The starting design is a 124-residue nanobody modelled against a DUF982 domain-containing protein from the Rhizobium/Agrobacterium group. Every structure and outcome here is a computed view of the interface, not a laboratory finding.

Target: MESGTNGSNFNLIGWRSSNVTSSIKRVFRPLRFDREGNGCIFIGSVEDAIEFVADSWPVRAGEAYENALQACIDGINDRISPNAVRQILYSSATAAGLHVSE

Starting nanobody: QVQLQESGGGLVQTGGSLRLSCKASGRTFGLDFMAWSRQAPGKQREFVASIVTAIGTTYYSGSVKGRFTVSRDNAKETVYLQMNDLKPEDSAVYYCAAFNILGLVYGDEDDIYWGRGTQVTVSS

A model of the two together, with the target as the first chain:
């Protein structure tokens, strides 16, 4: 039953749901991203992953970017698990040349 | 800074077809989604269909799934809505919208750009 994108909680932009995003995050075991000279940051939720992809991804084009973007979309719509988002983010970030570790 | 231009609306018989277009211009970088919504008189605006612009993945409301198809033309920065098997209940003003992925986290207002709409009228 594929009703997630057509659910009763759709707003005018397609999948913004008032019952989910701002207070309870879709958590997963954090990934660590190392920054040259700036220590590290940890990404431990689908919501944090979305912000990271939007703000910190090195090139907003190509297969690595597209895979990360699709995983974020699928995760926030509950079509894949937070752990699945984590795994795809890890592999996509590695392919994009980011310094990521588990 | 983004301008959206819908076209293709009109009058059509029940069972007929129409194709709507939405052309985006201006500062379109970072807009991850383009979507169609509609509003009938006396009703709230409702989601119809959307497409992830970089990837081509599509999403549909249940009321249109199987009858409507959203697609894109990257070279023209244009998104289309092919509407088949139209019903009187599909009569509405159809709006194009565009927004970025941060909109999935932070609410529904700040980065949504709307077109002015195009009227679709389906006669019995």
């Amino acid at each position: 039953m594929e009703s997630g994108t057509n659910g009763s909680n759709f707003n005018l932009i397609g999948w913004r749901s008032s019952n989910v995003t701002s207070s309870i995050k879709r958590v997963f075991r954090p990934l660590r991203f190392d920054r040259e000279g700036n220590g590290c940051i940890f990404i431990g939720s689908v919501e944090d992953a979305i912000e990271f992809v939007a703000d910190s991804w090195p090139v907003r084009a190509g297969e690595a970017y597209e895979n990360a973007l699709q995983a974020c979309i699928d995760g926030i719509n509950d079509r894949i698990s937070p752990n699945a988002v984590r795994q795809i983010l890890y592999s996509s970030a590695t392919a994009a040349g980011l310094h990521v570790s588990e | 800074q983004v301008q959206l231009q819908e076209s293709g609306g009109g009058l059509v018989q029940t069972g007929g077809s129409l194709r709507l277009s939405c052309k985006a211009s201006g500062r379109t970088f970072g807009l991850d989604f383009m979507a169609w919504s509609r509003q009938a008189p006396g009703k709230q605006r409702e989601f119809v269909a959307s497409i992830v612009t970089a990837i081509g993945t599509t999403y549909y409301s249940g009321s249109v799934k199987g009858r409507f198809t959203v697609s894109r033309d990257n070279a023209k920065e244009t998104v289309y809505l092919q509407m088949n098997d139209l019903k009187p209940e599909d009569s509405a003003v159809y709006y194009c919208a565009a927004f970025n992925i941060l909109g999935l986290v932070y609410g529904d207002e700040d980065d949504i750009y709307w077109g002015r709409g195009t009227q679709v009228t389906v006669s019995s």

Residues are numbered sequentially along each chain, not by an antibody scheme. The binder's CDR3 lays Ile101, Leu102, Leu104 and Val105 against a surface that includes target Trp15, Ile50, Ala54, Leu69 and Ile76. From CDR1 and CDR2, Phe33, Val52 and Ile55 meet the target helix bearing Leu69, Gln70 and Ile73, while binder Asp32 forms a salt bridge with target Arg60. Each step mutates the reference, meaning the best design so far, which is initially this one.

Does the p.Tyr59Val variant show enhanced predicted affinity over the reference? No, it is comparable, and the reference stays. In CDR2, valine still touches target Trp15 but cannot make tyrosine's hydrogen bond to target Gln70. The pose shifts, breaking the Arg60 salt bridge while binder Ser37 gains a hydrogen bond to the backbone of target Leu12. Such gains and losses may cancel.

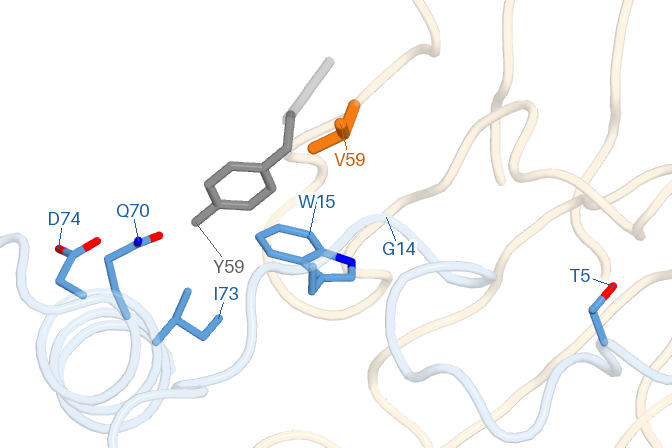
The p.Tyr59Val site near target Trp15 and Gln70, with the old side chain gray, the new one orange and target residues blue. Throughout, dashed lines are the polar contacts of just the one model drawn; the discussion ignores those that don't recur across predictions.

Does predicted binding rise after p.Gly103Leu? Yes, it rises, and this variant becomes the reference. The CDR3 glycine offered a backbone hydrogen bond to target Arg16, whereas leucine rests against target Phe10 and Ile13. Covering these nonpolar groups plausibly helps, though the pose also shifts, bringing binder Phe99 onto target Trp15 and costing binder Tyr59 its bond to Gln70.

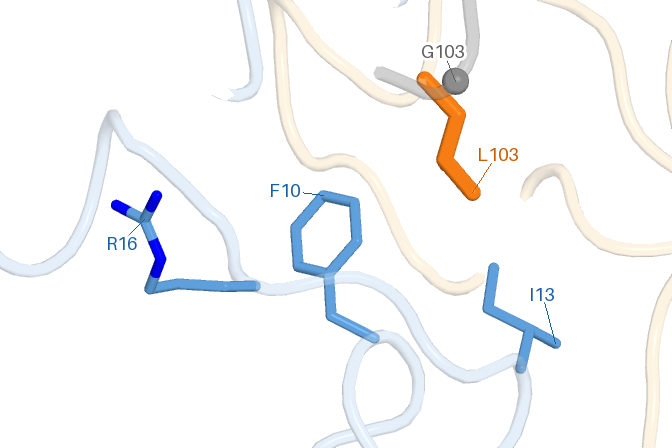
The p.Gly103Leu site with target Phe10, Ile13 and Arg16.

Compare the variant carrying p.Asp32His and p.Leu104Phe with the reference: which is predicted to bind more tightly? Neither; they look equivalent, so both mutations are dropped. In CDR1, His32 trades aspartate's links to target Arg60 and Tyr65 for contact with target Leu69. In CDR3, Phe104 keeps leucine's partners, target Trp15 and Ile76, and also reaches Val20. Each change could be neutral, or one could offset the other.

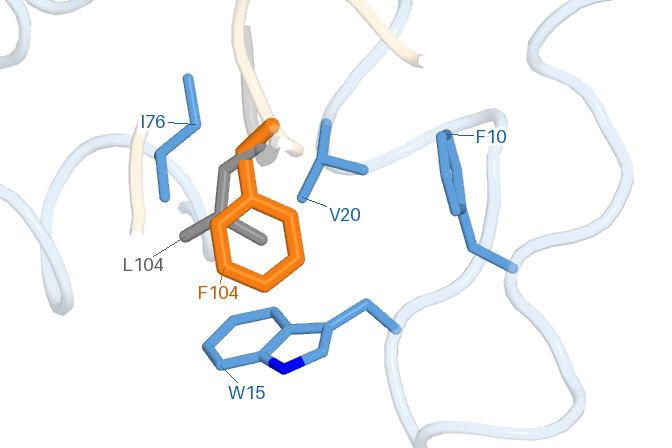
The p.Leu104Phe site with target Trp15, Val20 and Ile76.

If the binder carried p.Gly30Asp and p.Asp32His, would its modelled binding get stronger? Yes, it would, and both enter the reference. Gly30 only grazed target Arg60, but Asp30 forms a salt bridge with it, while His32 again leaves Arg60 and Tyr65 for Leu69. CDR1 thus keeps its charge pairing and gains a packing contact, and binder Ile101 now reaches target Ile73. That is a plausible explanation, but neither mutation is tested alone.

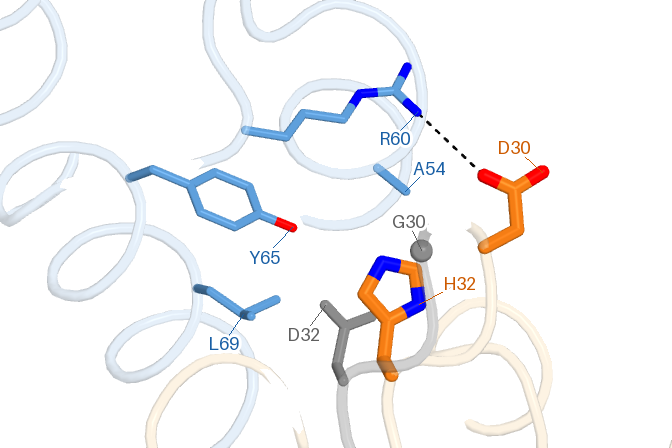
The p.Gly30Asp and p.Asp32His sites with target Arg60, Tyr65 and Leu69.

Does p.Ile101Thr tend to improve or spoil predicted binding? It spoils it severely and is discarded. In CDR3, isoleucine lies against target Ile50 and Ile73; with threonine, the nanobody cannot be placed reliably at all. A smaller side chain bearing a hydroxyl probably suits this oily patch poorly, although there is no dependable structure to confirm it.

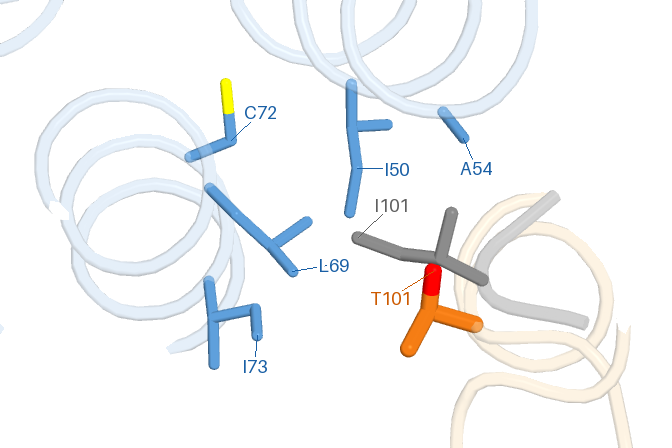
The p.Ile101Thr site with target Ile50, Leu69 and Ile73.

Is computed affinity enhanced in the p.Ile55Tyr variant? No, it is diminished, and isoleucine stays. Tyrosine keeps this CDR2 position's contacts with target Glu66, Leu69 and Gln70 and adds hydrogen bonding to Gln70, including its backbone. Those additions do not explain the decline. Binder Thr57 stops packing against Gln70, so the bulky ring may disturb the local fit.

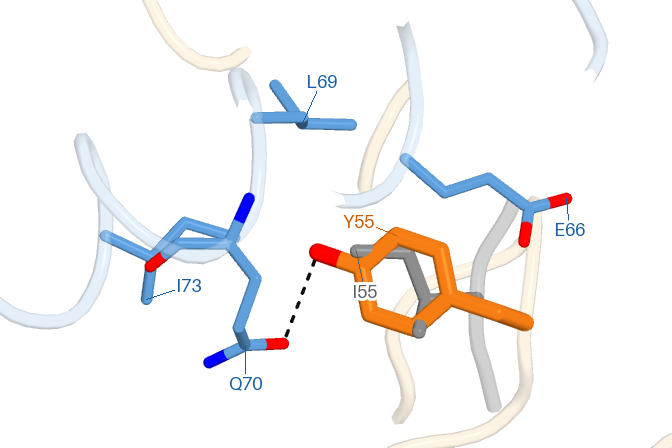
The p.Ile55Tyr site with target Glu66, Leu69 and Gln70.

After p.Leu102Gly, does modelled binding rise? No, it falls, so the reference stands. The CDR3 leucine covered target Glu51 and Ala54, while glycine merely brushes target Ile50, and the pose shifts. New contacts elsewhere, such as binder Glu109 with target Phe10, apparently cannot replace the missing side chain. Glycine may also loosen the loop.

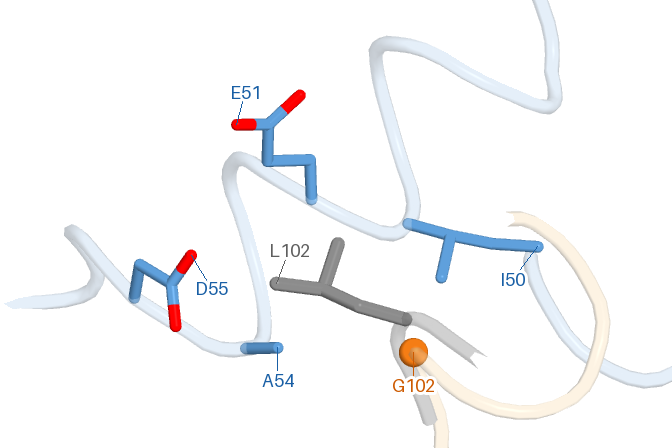
The p.Leu102Gly site with target Ile50, Glu51 and Ala54.

Which is expected to bind more tightly, the p.Phe33Met variant or the reference? The reference is, and it remains in place. The CDR1 phenylalanine sits on target Ile73, whereas methionine touches target Trp15 instead. Both side chains are hydrophobic, so the result suggests that shape matters: a flat, rigid ring may cover Ile73 better than a flexible chain can.

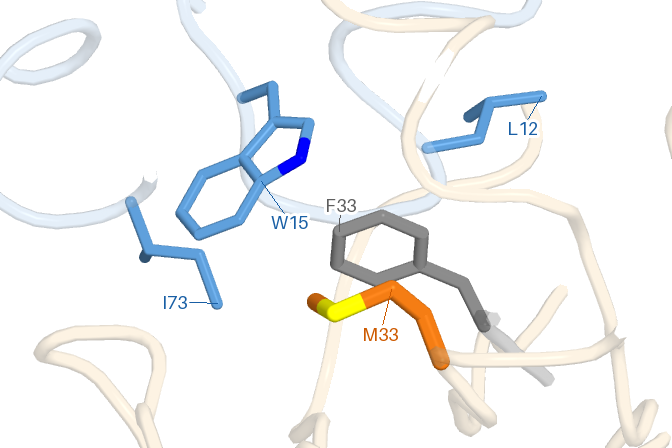
The p.Phe33Met site with target Trp15 and Ile73.

Would p.Asn100Ser make predicted binding stronger? Yes, it would, and the variant takes over as the reference. Neither asparagine nor serine at this CDR3 position keeps a consistent contact with the target, so contacts do not explain the gain. An effect on loop shape next to binder Ile101 is possible, but remains conjecture.

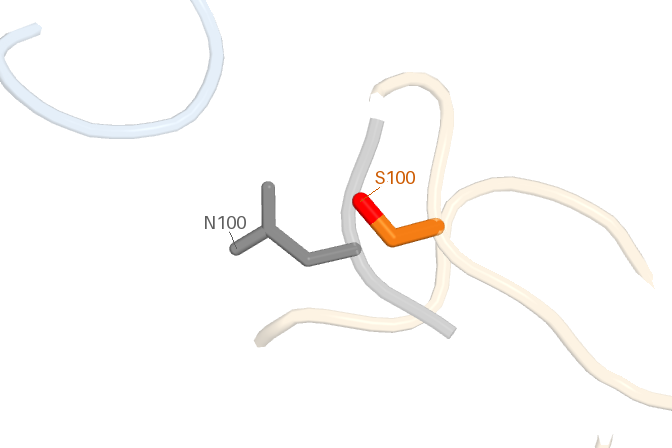
The p.Asn100Ser site, with no target residue close enough to be drawn.

Do p.Phe99His and p.Leu102Asn together improve or spoil computed binding? They spoil it greatly, and neither is kept. Within CDR3, position 99 moves from target Leu12 to Ile13, and Asn102 loses leucine's hold on target Glu51 and Ala54. Both mutations replace nonpolar side chains with polar ones. The loss at 102 echoes the glycine result, but the blame cannot be divided.

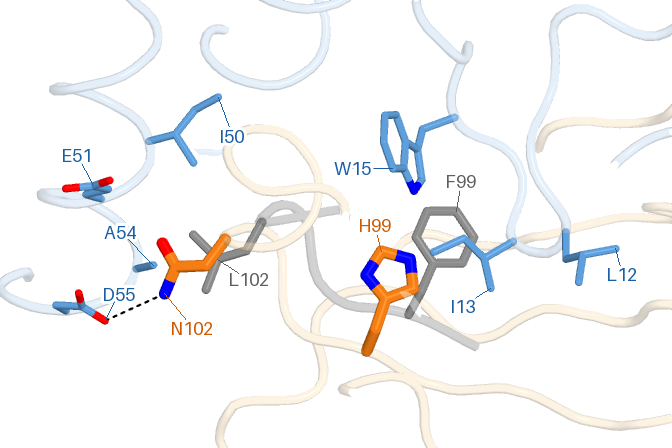
The p.Phe99His and p.Leu102Asn sites with target Leu12, Ile13, Glu51 and Ala54.

Does the p.Ile112Val variant show enhanced affinity in the prediction? No, it is comparable, leaving the reference unchanged. Shortening this CDR3 side chain preserves contact with target Leu12 but gives up Phe10, while binder Tyr59 gains contact with target Trp15. The reach to Phe10 seems dispensable, or is compensated.

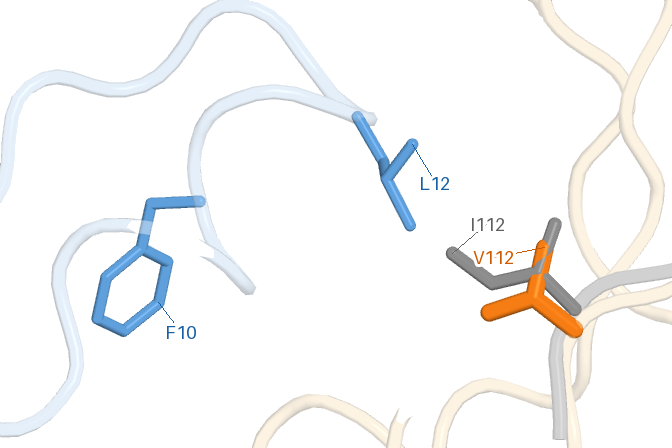
The p.Ile112Val site with target Phe10 and Leu12.

Does expected binding rise with p.Leu104Met? No, it stays flat, and leucine is retained. Methionine still meets target Ile76 but exchanges Trp15 for Ile13. Together with the earlier phenylalanine variant, this suggests that the site accepts sizeable hydrophobic side chains of different shapes.

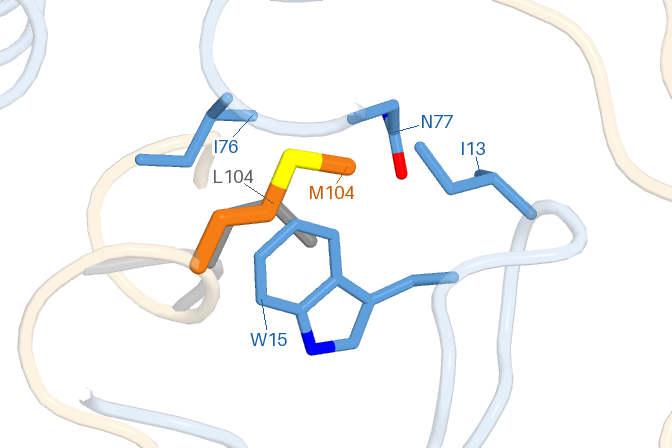
The p.Leu104Met site with target Ile13, Trp15 and Ile76.

Between the p.Tyr106Arg variant and the reference, which has the tighter modelled binding? Neither; they look alike, so tyrosine stays. The CDR3 tyrosine lies against target Glu51 and hydrogen-bonds to it, while arginine forms salt bridges with Glu51 and Asp55. Binder Leu104, however, loses target Ile76. Charges pay a price for shedding water, and the new pairing may only balance that cost and the lost packing.

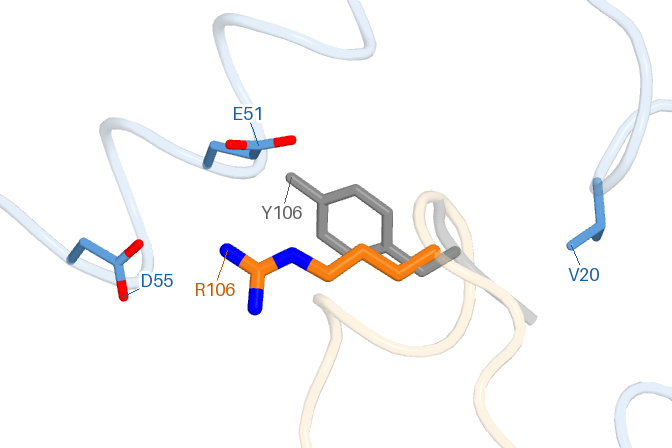
The p.Tyr106Arg site with target Glu51 and Asp55.

If the binder carried p.Ile55Val, would predicted binding strengthen? No, it would stay about the same, and the mutation is left out. Valine keeps target Glu66 but no longer reaches Leu69 or Gln70. Given the tyrosine result, this position appears to tolerate trimming better than added bulk.

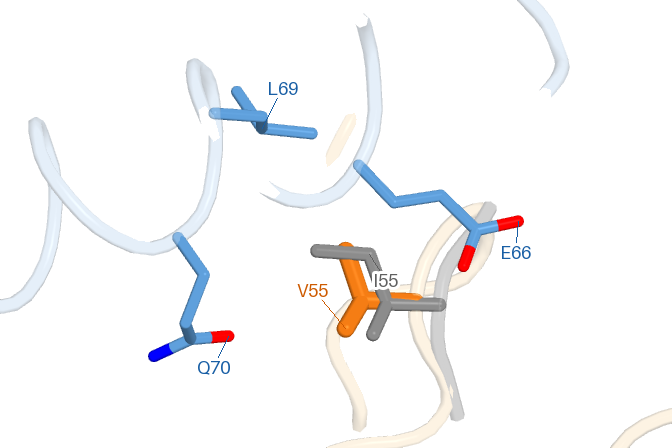
The p.Ile55Val site with target Glu66, Leu69 and Gln70.

Does combining p.Leu102Lys with p.Gly107Pro improve or spoil modelled binding? It seems to do neither, and the reference holds. Lysine preserves leucine's contacts with target Glu51 and Ala54 and adds a salt bridge to Asp55. Further along CDR3, proline loses glycine's faint touch on target Val20. Lysine's long carbon chain may stand in for leucine as glycine and asparagine cannot, though the accompanying proline clouds the comparison.

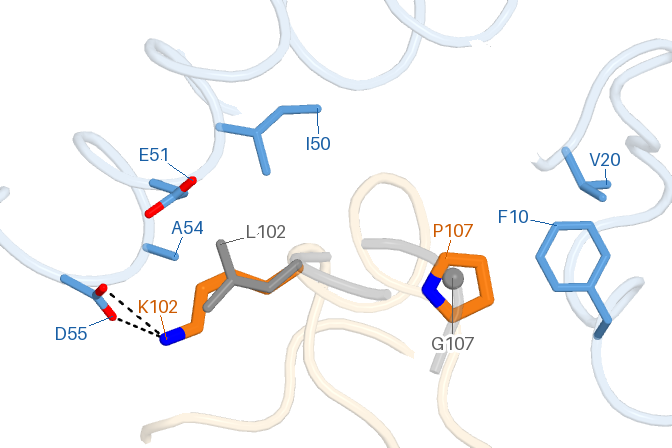
The p.Leu102Lys and p.Gly107Pro sites with target Val20, Glu51, Ala54 and Asp55.

Is predicted affinity enhanced by p.Leu104Pro? No, it is sharply diminished, and the mutation is rejected. Proline touches target Trp15, Val20 and Ile76, just as phenylalanine did, so the contacts do not account for the drop. The likelier cause is the backbone: proline restricts its rotation and removes an amide hydrogen, which may strain CDR3.

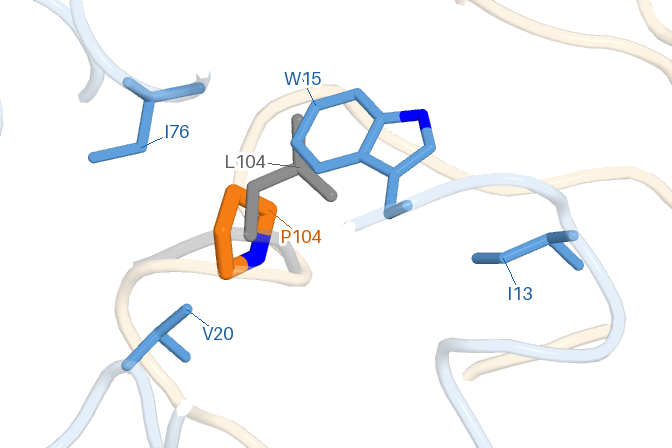
The p.Leu104Pro site with target Trp15, Val20 and Ile76.

Does computed binding rise after p.Phe29Tyr? No, it stays level, and phenylalanine remains. In CDR1, Phe29 makes a backbone hydrogen bond with target Arg60; tyrosine both hydrogen-bonds to that arginine and lies against it. With binder Asp30 already paired to Arg60, further contact may add little.

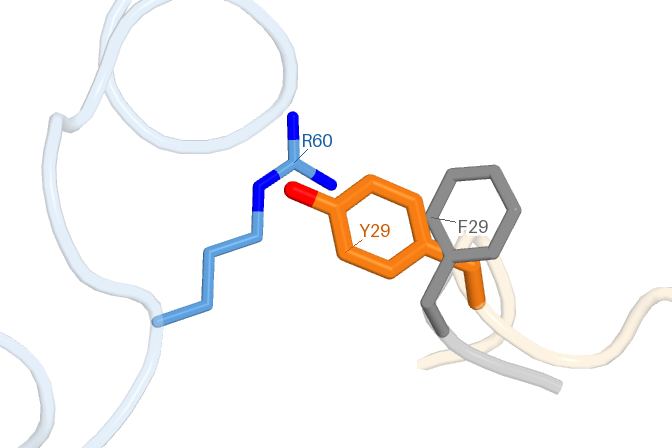
The p.Phe29Tyr site with target Arg60.

The best design overall carries p.Gly30Asp, p.Asp32His, p.Asn100Ser and p.Gly103Leu. It is predicted to bind far better than the starting nanobody, and its interface is modelled with confidence.

Final nanobody: QVQLQESGGGLVQTGGSLRLSCKASGRTFDLHFMAWSRQAPGKQREFVASIVTAIGTTYYSGSVKGRFTVSRDNAKETVYLQMNDLKPEDSAVYYCAAFSILLLVYGDEDDIYWGRGTQVTVSS

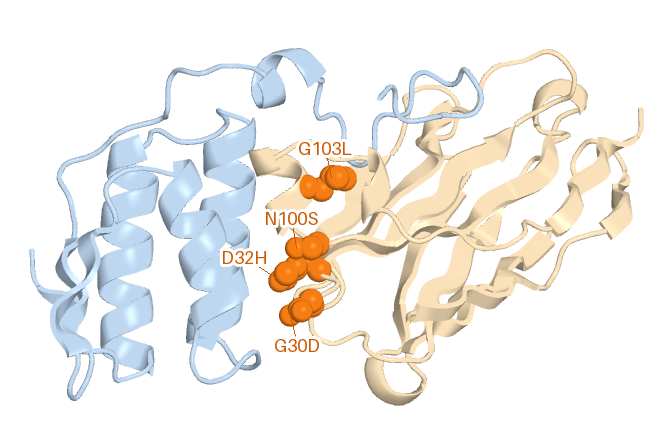
The whole final complex, with the target pale blue, the binder pale orange and side chains that differ from the start shown as orange spheres.

For this target, the predictions favor a hydrophobic center with polar partners around it. Binder Ile101 against target Ile50, Leu69 and Ile73 looks essential, and Phe33 on Ile73 does better than methionine. Binder position 102 appears to need enough side chain to cover target Glu51 and Ala54, while 104 accepts leucine, methionine and probably phenylalanine near target Ile76. Leucine is favored over glycine at binder position 103, although its early contacts are not evident in the final model, and serine over asparagine at 100, for reasons unknown. In CDR1, the favored pairing is Asp30 facing target Arg60 with His32 on target Leu69, and in CDR2 position 55 suits a compact, branched side chain.

The predictions argue against threonine at binder position 101, glycine at 102, proline at 104, tyrosine at 55, and making 99 and 102 polar together. Extra salt bridges to target Glu51 or Asp55 bring no clear predicted gain, so the models favor preserving the nonpolar fit and the shape of CDR3 over simply adding bonds.